Q: What surface does this minibinder cover on its target, a putative restriction endonuclease domain-containing protein from Cyanobacteriota?

Target: MVRTLTHWTVADYHQMIESGILAGRQVELLDGQIIDMSPELPIHRVTYRRGVKYLEALLGTQAVVFAIAPVTLPSDGEPPPDICIAIPPESRYDQRHPQPQDIYWLIEVSNSTLSYDLNDKAQMYARDQIRDYWVIDIIGSQLWVHREPNQGKHQSVVKYSTGIIIPLALPEVEVEVNRLLH

Starting binder: SDDDPPYEGLTPEEKRIRRARYEALNEVLQDAPDQYEAYKRANPGASKEQIKEVWAKILASAKVELEAKIRAAQ

Predicted structure:
């Protein structure tokens, strides 16, 4: 018998956290579903930490750079993106997580999860109007840039192995692709 | 398959335990809404505070059930 899956709200998810039922587990809320996350590998950690350090130095006070911190999405998602670049100051987030209108862009670092990050997760981000979504493909040594969200899909997806990308929200900022890949 | 990325590098025993824990979590969470909805139907005048308190109790009970299911699977 096929059961209809419960669609959990962000409020439901927060109560689960408060109850401790999720303690000791690496899970996230995506499109109303509790999703089990793989263990973090050293190369994944090194990559996003290097990215955070680079972006903090590059952006200064122009943005807040979060690592592995939840964002709250209208589609009942609360993933912890590997890197979230958000509107300053950081005190804006003392009582709530960043929401799409607060977010300049998101970066996910993919090792074994590339298909998921490029498909299911990208579709959720597009549905929630994340206008600039980057995926670092560790294995392929390339950066996927997703833009122009429409009807649950980013209409522009471009791959880079080198060069400069200008984030949509900060047109004076030049991000070196190689500083994120290496 | 069991060798796909979420379970890469785990022993067969570790894979079995991790999968059993995830399945048990989903099972106890899927059963919790029935109790919650039954309360709301029986108490249409309940305040938001009363409803939140009931949900917290339902989740606490689900947590106990989850821990028992995990022990039984080991």
């Amino acid at each position: 018998m096929v059961r209809t899956l419960t669609h959990w709200t962000v409020a439901d998810y927060h109560q689960m956290i408060e109850s401790g039922i999720l303690a000791g587990r690496q899970v996230e809320l995506l499109d109303g579903q509790i999703i089990d996350m793989s263990p973090e590998l050293p190369i994944h950690r090194v990559t996003y930490r290097r990215g955070v350090k680079y972006l903090e130095a590059l952006l200064g006070t122009q943005a807040v750079v979060f690592a592995i911190a939840p964002v709250t999405l209208p589609s009942d998602g609360e993933p912890p993106p590997d890197i979230c670049i958000a509107i300053p100051p950081e005190s804006r987030y003392d009582q709530r997580h960043p929401q799409p209108q607060d977010i300049y862009w998101l970066i996910e670092v993919s090792n074994s999860t590339l298909s998921y990050d490029l498909n299911d997760k990208a579709q959720m981000y597009a549905r929630d109007q994340i206008r600039d979504y980057w995926v670092i493909d560790i294995i392929g040594s390339q950066l996927w840039v997703h833009r122009e969200p429409n009807q649950g899909k980013h209409q522009s997806v471009v791959k880079y192995s080198t060069g400069i990308i200008i984030p949509l929200a900060l047109p004076e900022v030049e991000v070196e692709v190689n500083r994120l890949l290496h | 398959s069991d060798d796909d990325p979420p379970y890469e590098g785990l022993t067969p025993e570790e894979k079995r335990i991790r999968r059993a824990r995830y399945e048990a979590l989903n099972e106890v969470l899927q059963d919790a809404p029935d109790q919650y909805e039954a309360y709301k139907r029986a108490n249409p005048g309940a305040s938001k505070e009363q409803i939140k308190e009931v949900w917290a109790k339902i989740l606490a009970s689900a947590k106990v059930e989850l821990e028992a299911k995990i022990r039984a699977a080991q």

A: Its two helices cover a patch near the target's N-terminus, with nonpolar W8, M16, I21 and L22 alongside a strand running from I34 to D36. All effects on binding described here, like the structures, are computed predictions and not laboratory measurements.

Q: What does R to K at position 18 do in the binder's first helix?

A: The variant ranks better and becomes the current lead. Lysine keeps arginine's salt bridge to target D36 and hydrogen bond to the M37 backbone, but leaves P39. Binder P5 and P6 gain contacts with target S38 and D36, so the smaller cation may let that loop settle closer.

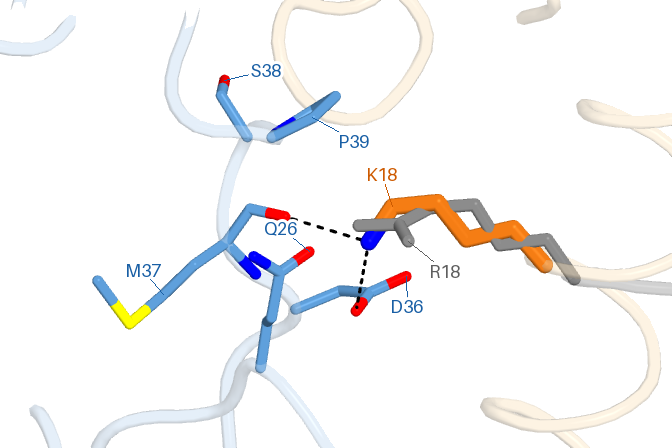
R to K at position 18 near target D36, M37 and P39, with the old side chain gray, the new one orange and target residues blue. The close-ups each come from a single predicted structure, whose polar contacts are dashed; only those that persist from model to model count as bonds in the text.

Q: And P to D at position 6, in that loop?

A: It ranks worse, so proline stays. Aspartate keeps the contact with target D36, reaches M37 and forms backbone hydrogen bonds with S38, while binder Y7 bonds to target D36. These added contacts do not explain the decline.

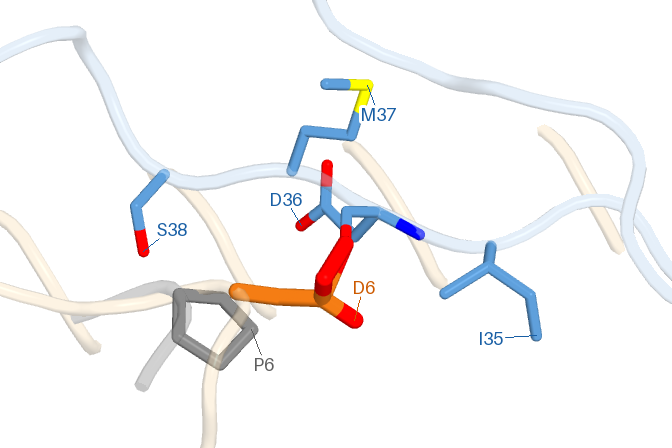
P to D at position 6, beside target D36, M37 and S38.

Q: How does Y to N at position 22 fare?

A: It is predicted to be severely damaging. From the first helix, tyrosine lies against target I35 and D36 and hydrogen-bonds to the I34 backbone. With asparagine, the binder cannot be placed reliably. A short polar side chain probably cannot cover the strand as a ring does.

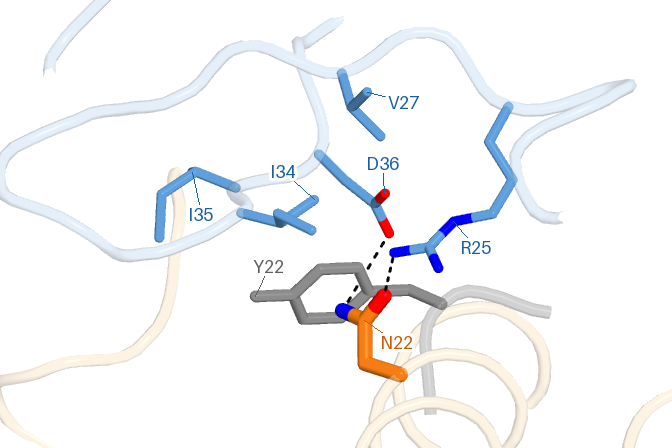
Y to N at position 22, with target I34, I35 and D36.

Q: What about N to Q at position 26, Y to R at position 36 and I to W at position 70 together?

A: This variant ranks better, and all three swaps enter the current lead. Where asparagine only grazes target I34, the longer glutamine hydrogen-bonds to its backbone. Arginine forms a salt bridge with target D12, whereas tyrosine has no regular partner. In the second helix, isoleucine's faint contact with target R25 gives way to a tryptophan with no consistent contact here.

Binder R21 and L25 gain contacts with target R25, though R21 brings a like charge close. Binder L66 leaves that residue, and K18 loses its salt bridge. The new polar links plausibly help, but no swap can be credited alone.

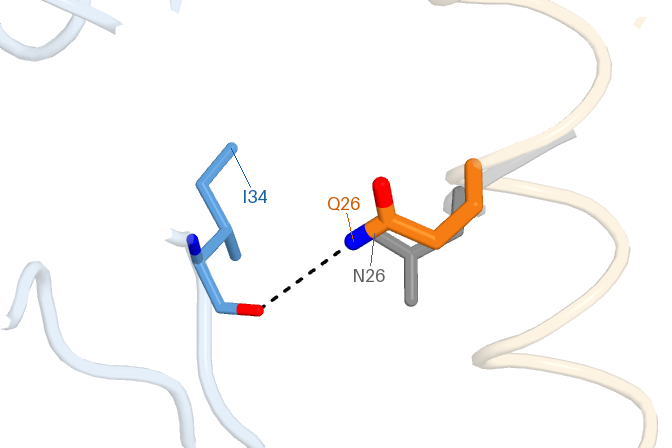
N to Q at position 26, next to target I34.

Q: What comes of K to R at position 18, V to Y at position 28 and K to T at position 52?

A: The combination ranks far worse. Residue 18 trades target D36 and M37 for a hydrogen bond to target Q26. Tyrosine loses valine's light touch on target I21, and threonine makes a backbone hydrogen bond to target Q15 in place of lysine's packing. Binder L29 and W55 also lose target I21 and D12, respectively. Any of the three swaps could be responsible.

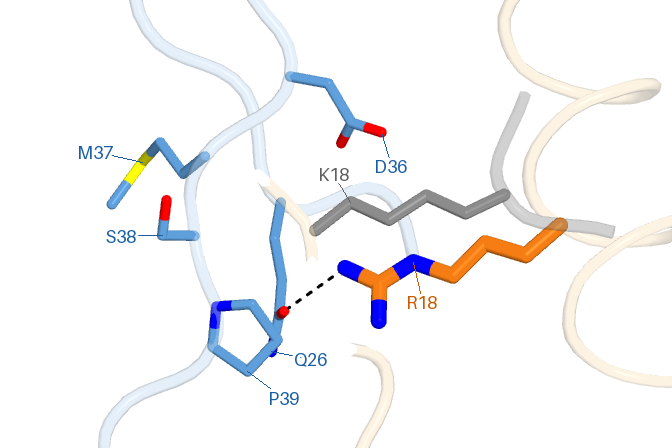
K to R at position 18, among target Q26, D36 and M37.

Q: In the second helix, what happens with L to R at position 59?

A: The prediction is heavy damage. Leucine rests against Q15, M16 and S19 on a target helix, and the arginine variant has no dependable docked position. A long, charged side chain likely fits poorly in this snug spot.

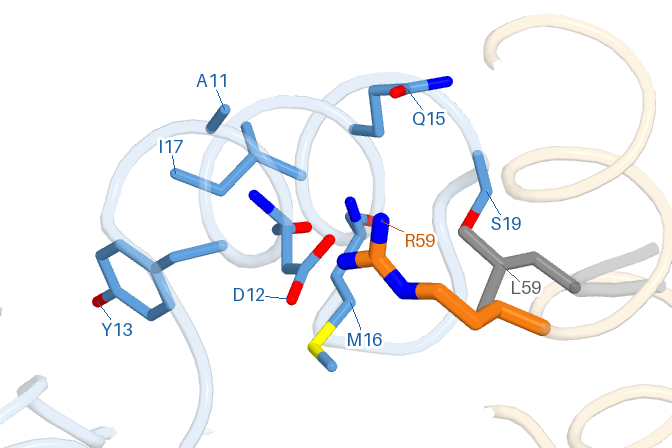
L to R at position 59, with the variant laid onto the earlier design's pose near target Q15, M16 and S19.

Q: And L to S at position 25?

A: It is predicted to be tolerated, ranking about level, and the current lead keeps leucine. Serine still meets target R25 but gives up I21 and L22. Binder R21 rearranges around target A23 and R25, and binder E8 loses target L41 and N111. Leucine's nonpolar contacts here appear dispensable.

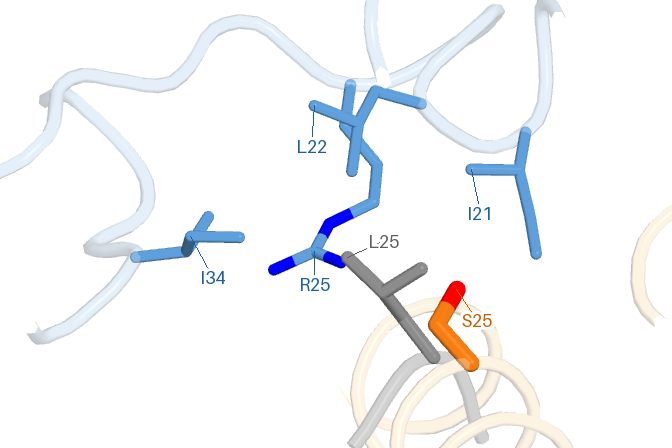
L to S at position 25, facing target I21, L22 and R25.

Q: How about K to Q at position 18, L to Q at position 25 and L to V at position 29?

A: Together they rank far worse, and no trustworthy complex emerges. In the current lead, these first-helix residues span the site: lysine meets target D36 and M37, while the leucines cover the nonpolar patch around target I21. Removing a charge while thinning that cover may be too much, though the separate effects are unknown.

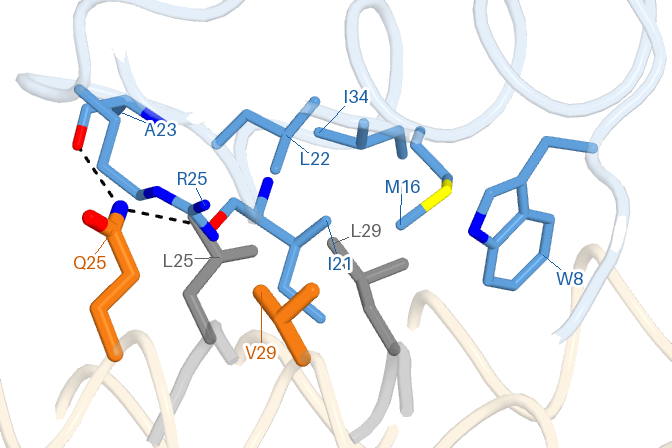
L to Q at position 25 and L to V at position 29, with target W8, M16, I21 and L22.

Q: Where does Y to R at position 22 land?

A: It ranks worse. Arginine only skims target R25 and I34 through D36, without tyrosine's backbone hydrogen bond. Binder P5 picks up target Y116, while binder E8 loses its bond to target N111. Length alone seems a poor substitute for a flat ring against this strand.

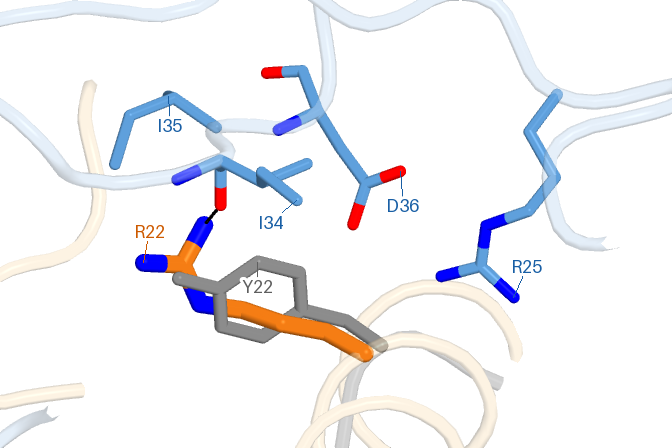
Y to R at position 22, alongside target R25, I34, I35 and D36.

Q: What is the effect of P to G at position 33?

A: The swap is predicted to be advantageous and joins the current lead. Proline sits against target T6 and W8, while glycine just brushes W8. Binder Q30 now reaches target L5 and the T6 backbone, and binder K18 regains its salt bridge with target D36. Binder L25, L29 and W55 lose target I21, W8 and D12, respectively. Removing a rigid proline may let the first helix seat itself differently.

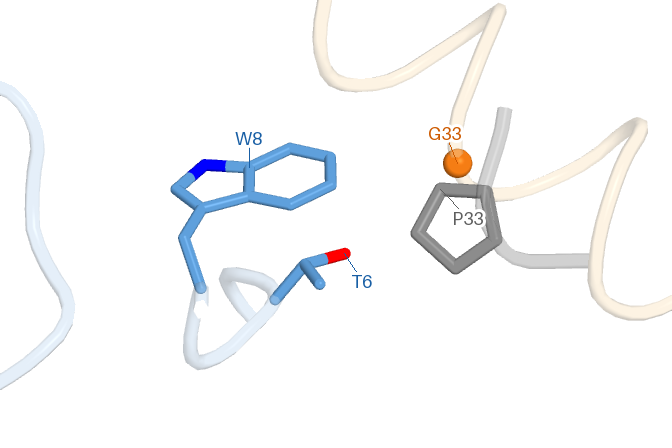
P to G at position 33, by target T6 and W8.

Q: What about E to H at position 8, Q to F at position 30 and D to L at position 31?

A: That variant ranks worse. The loop glutamate touches target L41 and hydrogen-bonds to N111 and S112, whereas histidine merely rests against S112. Phenylalanine cannot reproduce glutamine's hydrogen bonds to target T6. Position 31 has no lasting contact either way, and binder D34 loses its salt bridge to target R3. The lost polar links are a plausible cause.

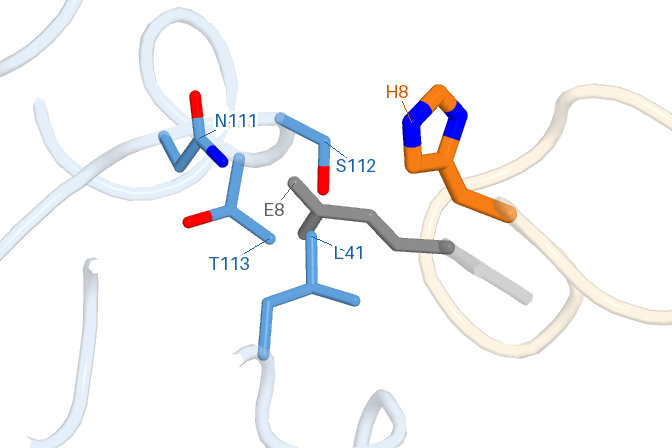
E to H at position 8, near target L41, N111 and S112.

Q: And K to Y at position 63?

A: The ranking is essentially unchanged, so lysine stays. Both side chains lie against target G20 and I21, suggesting that this second-helix contact does not depend on a positive charge.

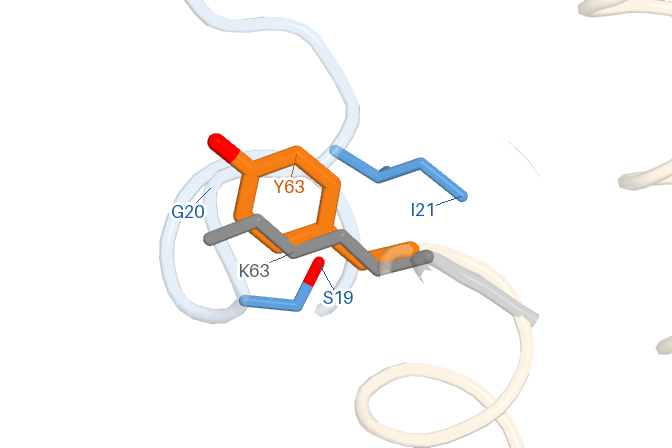
K to Y at position 63, beside target G20 and I21.

Q: How does L to V at position 59 compare?

A: It is predicted to be tolerated, with no gain, and is not kept. Valine retains target S19 and exchanges Q15 and M16 for I21. Binder W55 takes up target M16, and binder K63 bonds to the target S19 backbone. Neighbours apparently compensate for a smaller nonpolar residue.

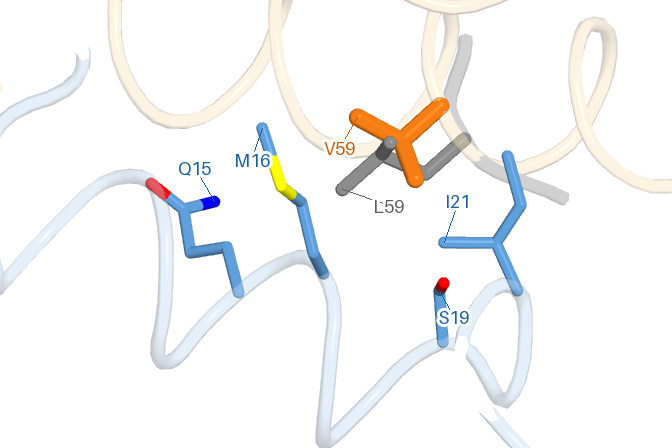
L to V at position 59, among target Q15, M16, S19 and I21.

Q: What follows from P to D at position 6, K to R at position 52 and W to F at position 55?

A: The set is predicted to be damaging. Locally, little seems lost: aspartate adds a backbone hydrogen bond to target S38, arginine keeps target Q15 and adds a salt bridge to E18, and phenylalanine covers target W8 and Q15 as tryptophan does. However, binder E8 loses contacts with target L41, N111 and the S112 backbone. Since the position 6 swap also ranks worse alone, it may contribute here.

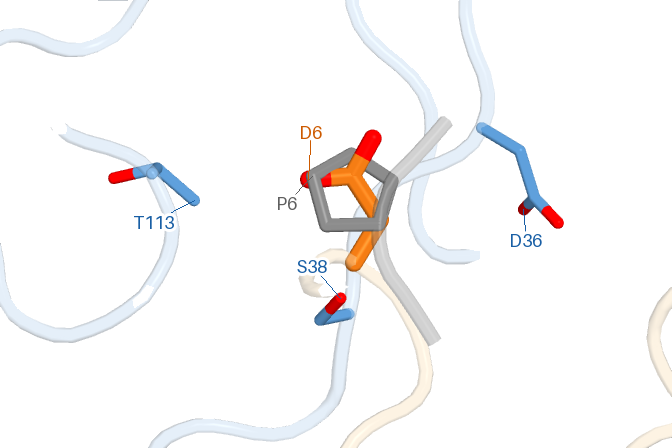
P to D at position 6, with target D36, S38 and T113.

Q: What does D to L at position 31 do by itself?

A: It ranks about the same, and aspartate remains. Neither residue holds a contact with the target, although binder L66 loses target I21. This points to position 8, position 30 or both as the trouble in the earlier combination.

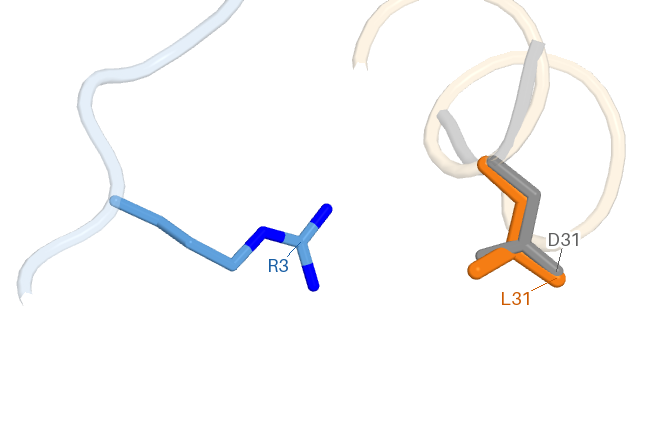
D to L at position 31, shown with target R3.

Q: And Y to F at position 22?

A: This variant ranks level with the current lead, which keeps tyrosine. Phenylalanine lacks the hydrogen bond to the target I34 backbone but lies against V27, I34, I35 and D36. Taken with asparagine and arginine, this suggests that the ring matters more than the hydroxyl.

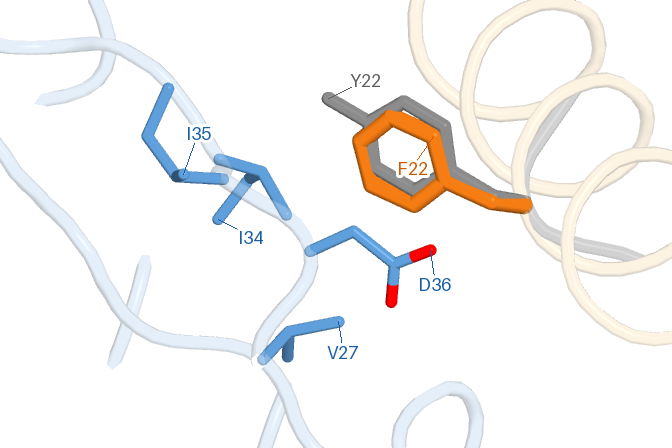
Y to F at position 22, against target V27, I34, I35 and D36.

Q: What happens with L to P at position 59?

A: It ranks far worse. Of leucine's contacts with target Q15, M16 and S19, only a trace at S19 survives. Binder W55 and L29 gain contacts, but K52 loses its hydrogen bond to target Q15 and binder L66 leaves target I21. Since valine is tolerated, proline probably does harm by distorting the helix as well as by shrinking the contact.

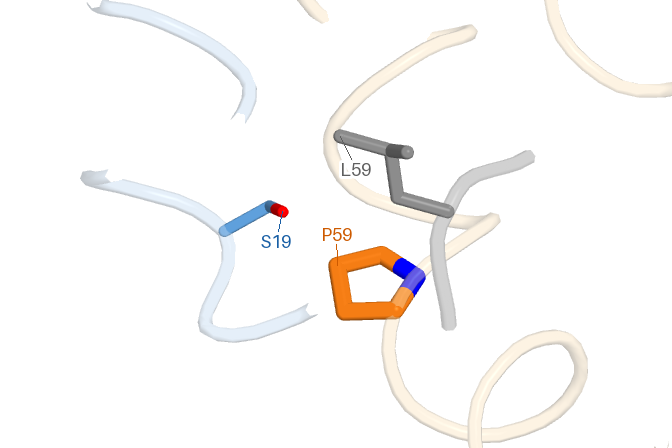
L to P at position 59 near target S19, with the old binder laid onto the new pose.

Q: Which design ranks best overall?

A: The one carrying R to K at position 18, N to Q at position 26, P to G at position 33, Y to R at position 36 and I to W at position 70. It ranks far better than the start, with a confidently predicted interface in which binder W70 now touches target R25.

Its sequence is: SDDDPPYEGLTPEEKRIKRARYEALQEVLQDAGDQREAYKRANPGASKEQIKEVWAKILASAKVELEAKWRAAQ

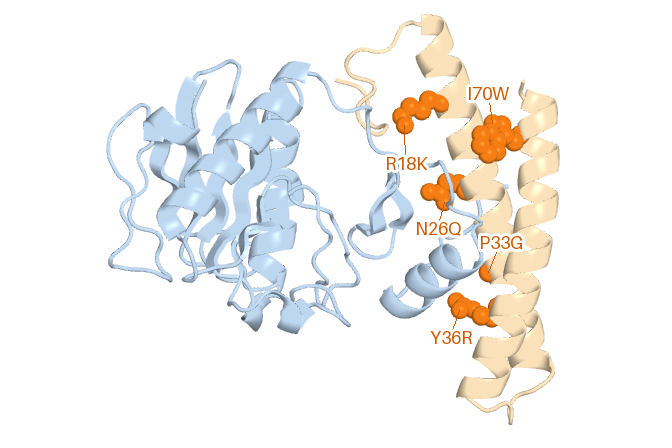
The whole final complex, with the target pale blue, the binder pale orange and side chains that differ from the start as orange spheres.

Q: So what does this target want from a binder?

A: The predictions favor an aromatic ring at binder position 22 against the target strand, and an aliphatic residue, leucine or valine, at 59 against the target helix. They prefer lysine to arginine at 18, near target D36, and glycine to proline at 33. Combined swaps give less certain support to a polar rim: binder E8 at target N111 and S112, binder Q26 at target I34, binder Q30 at target T6, and binder R36 at target D12.

Binder positions 25, 31 and 63 each accept a quite different side chain. The predictions disfavor asparagine or arginine at 22, arginine or proline at 59, aspartate at 6, and removing the charge at 18 together with the leucines at 25 and 29.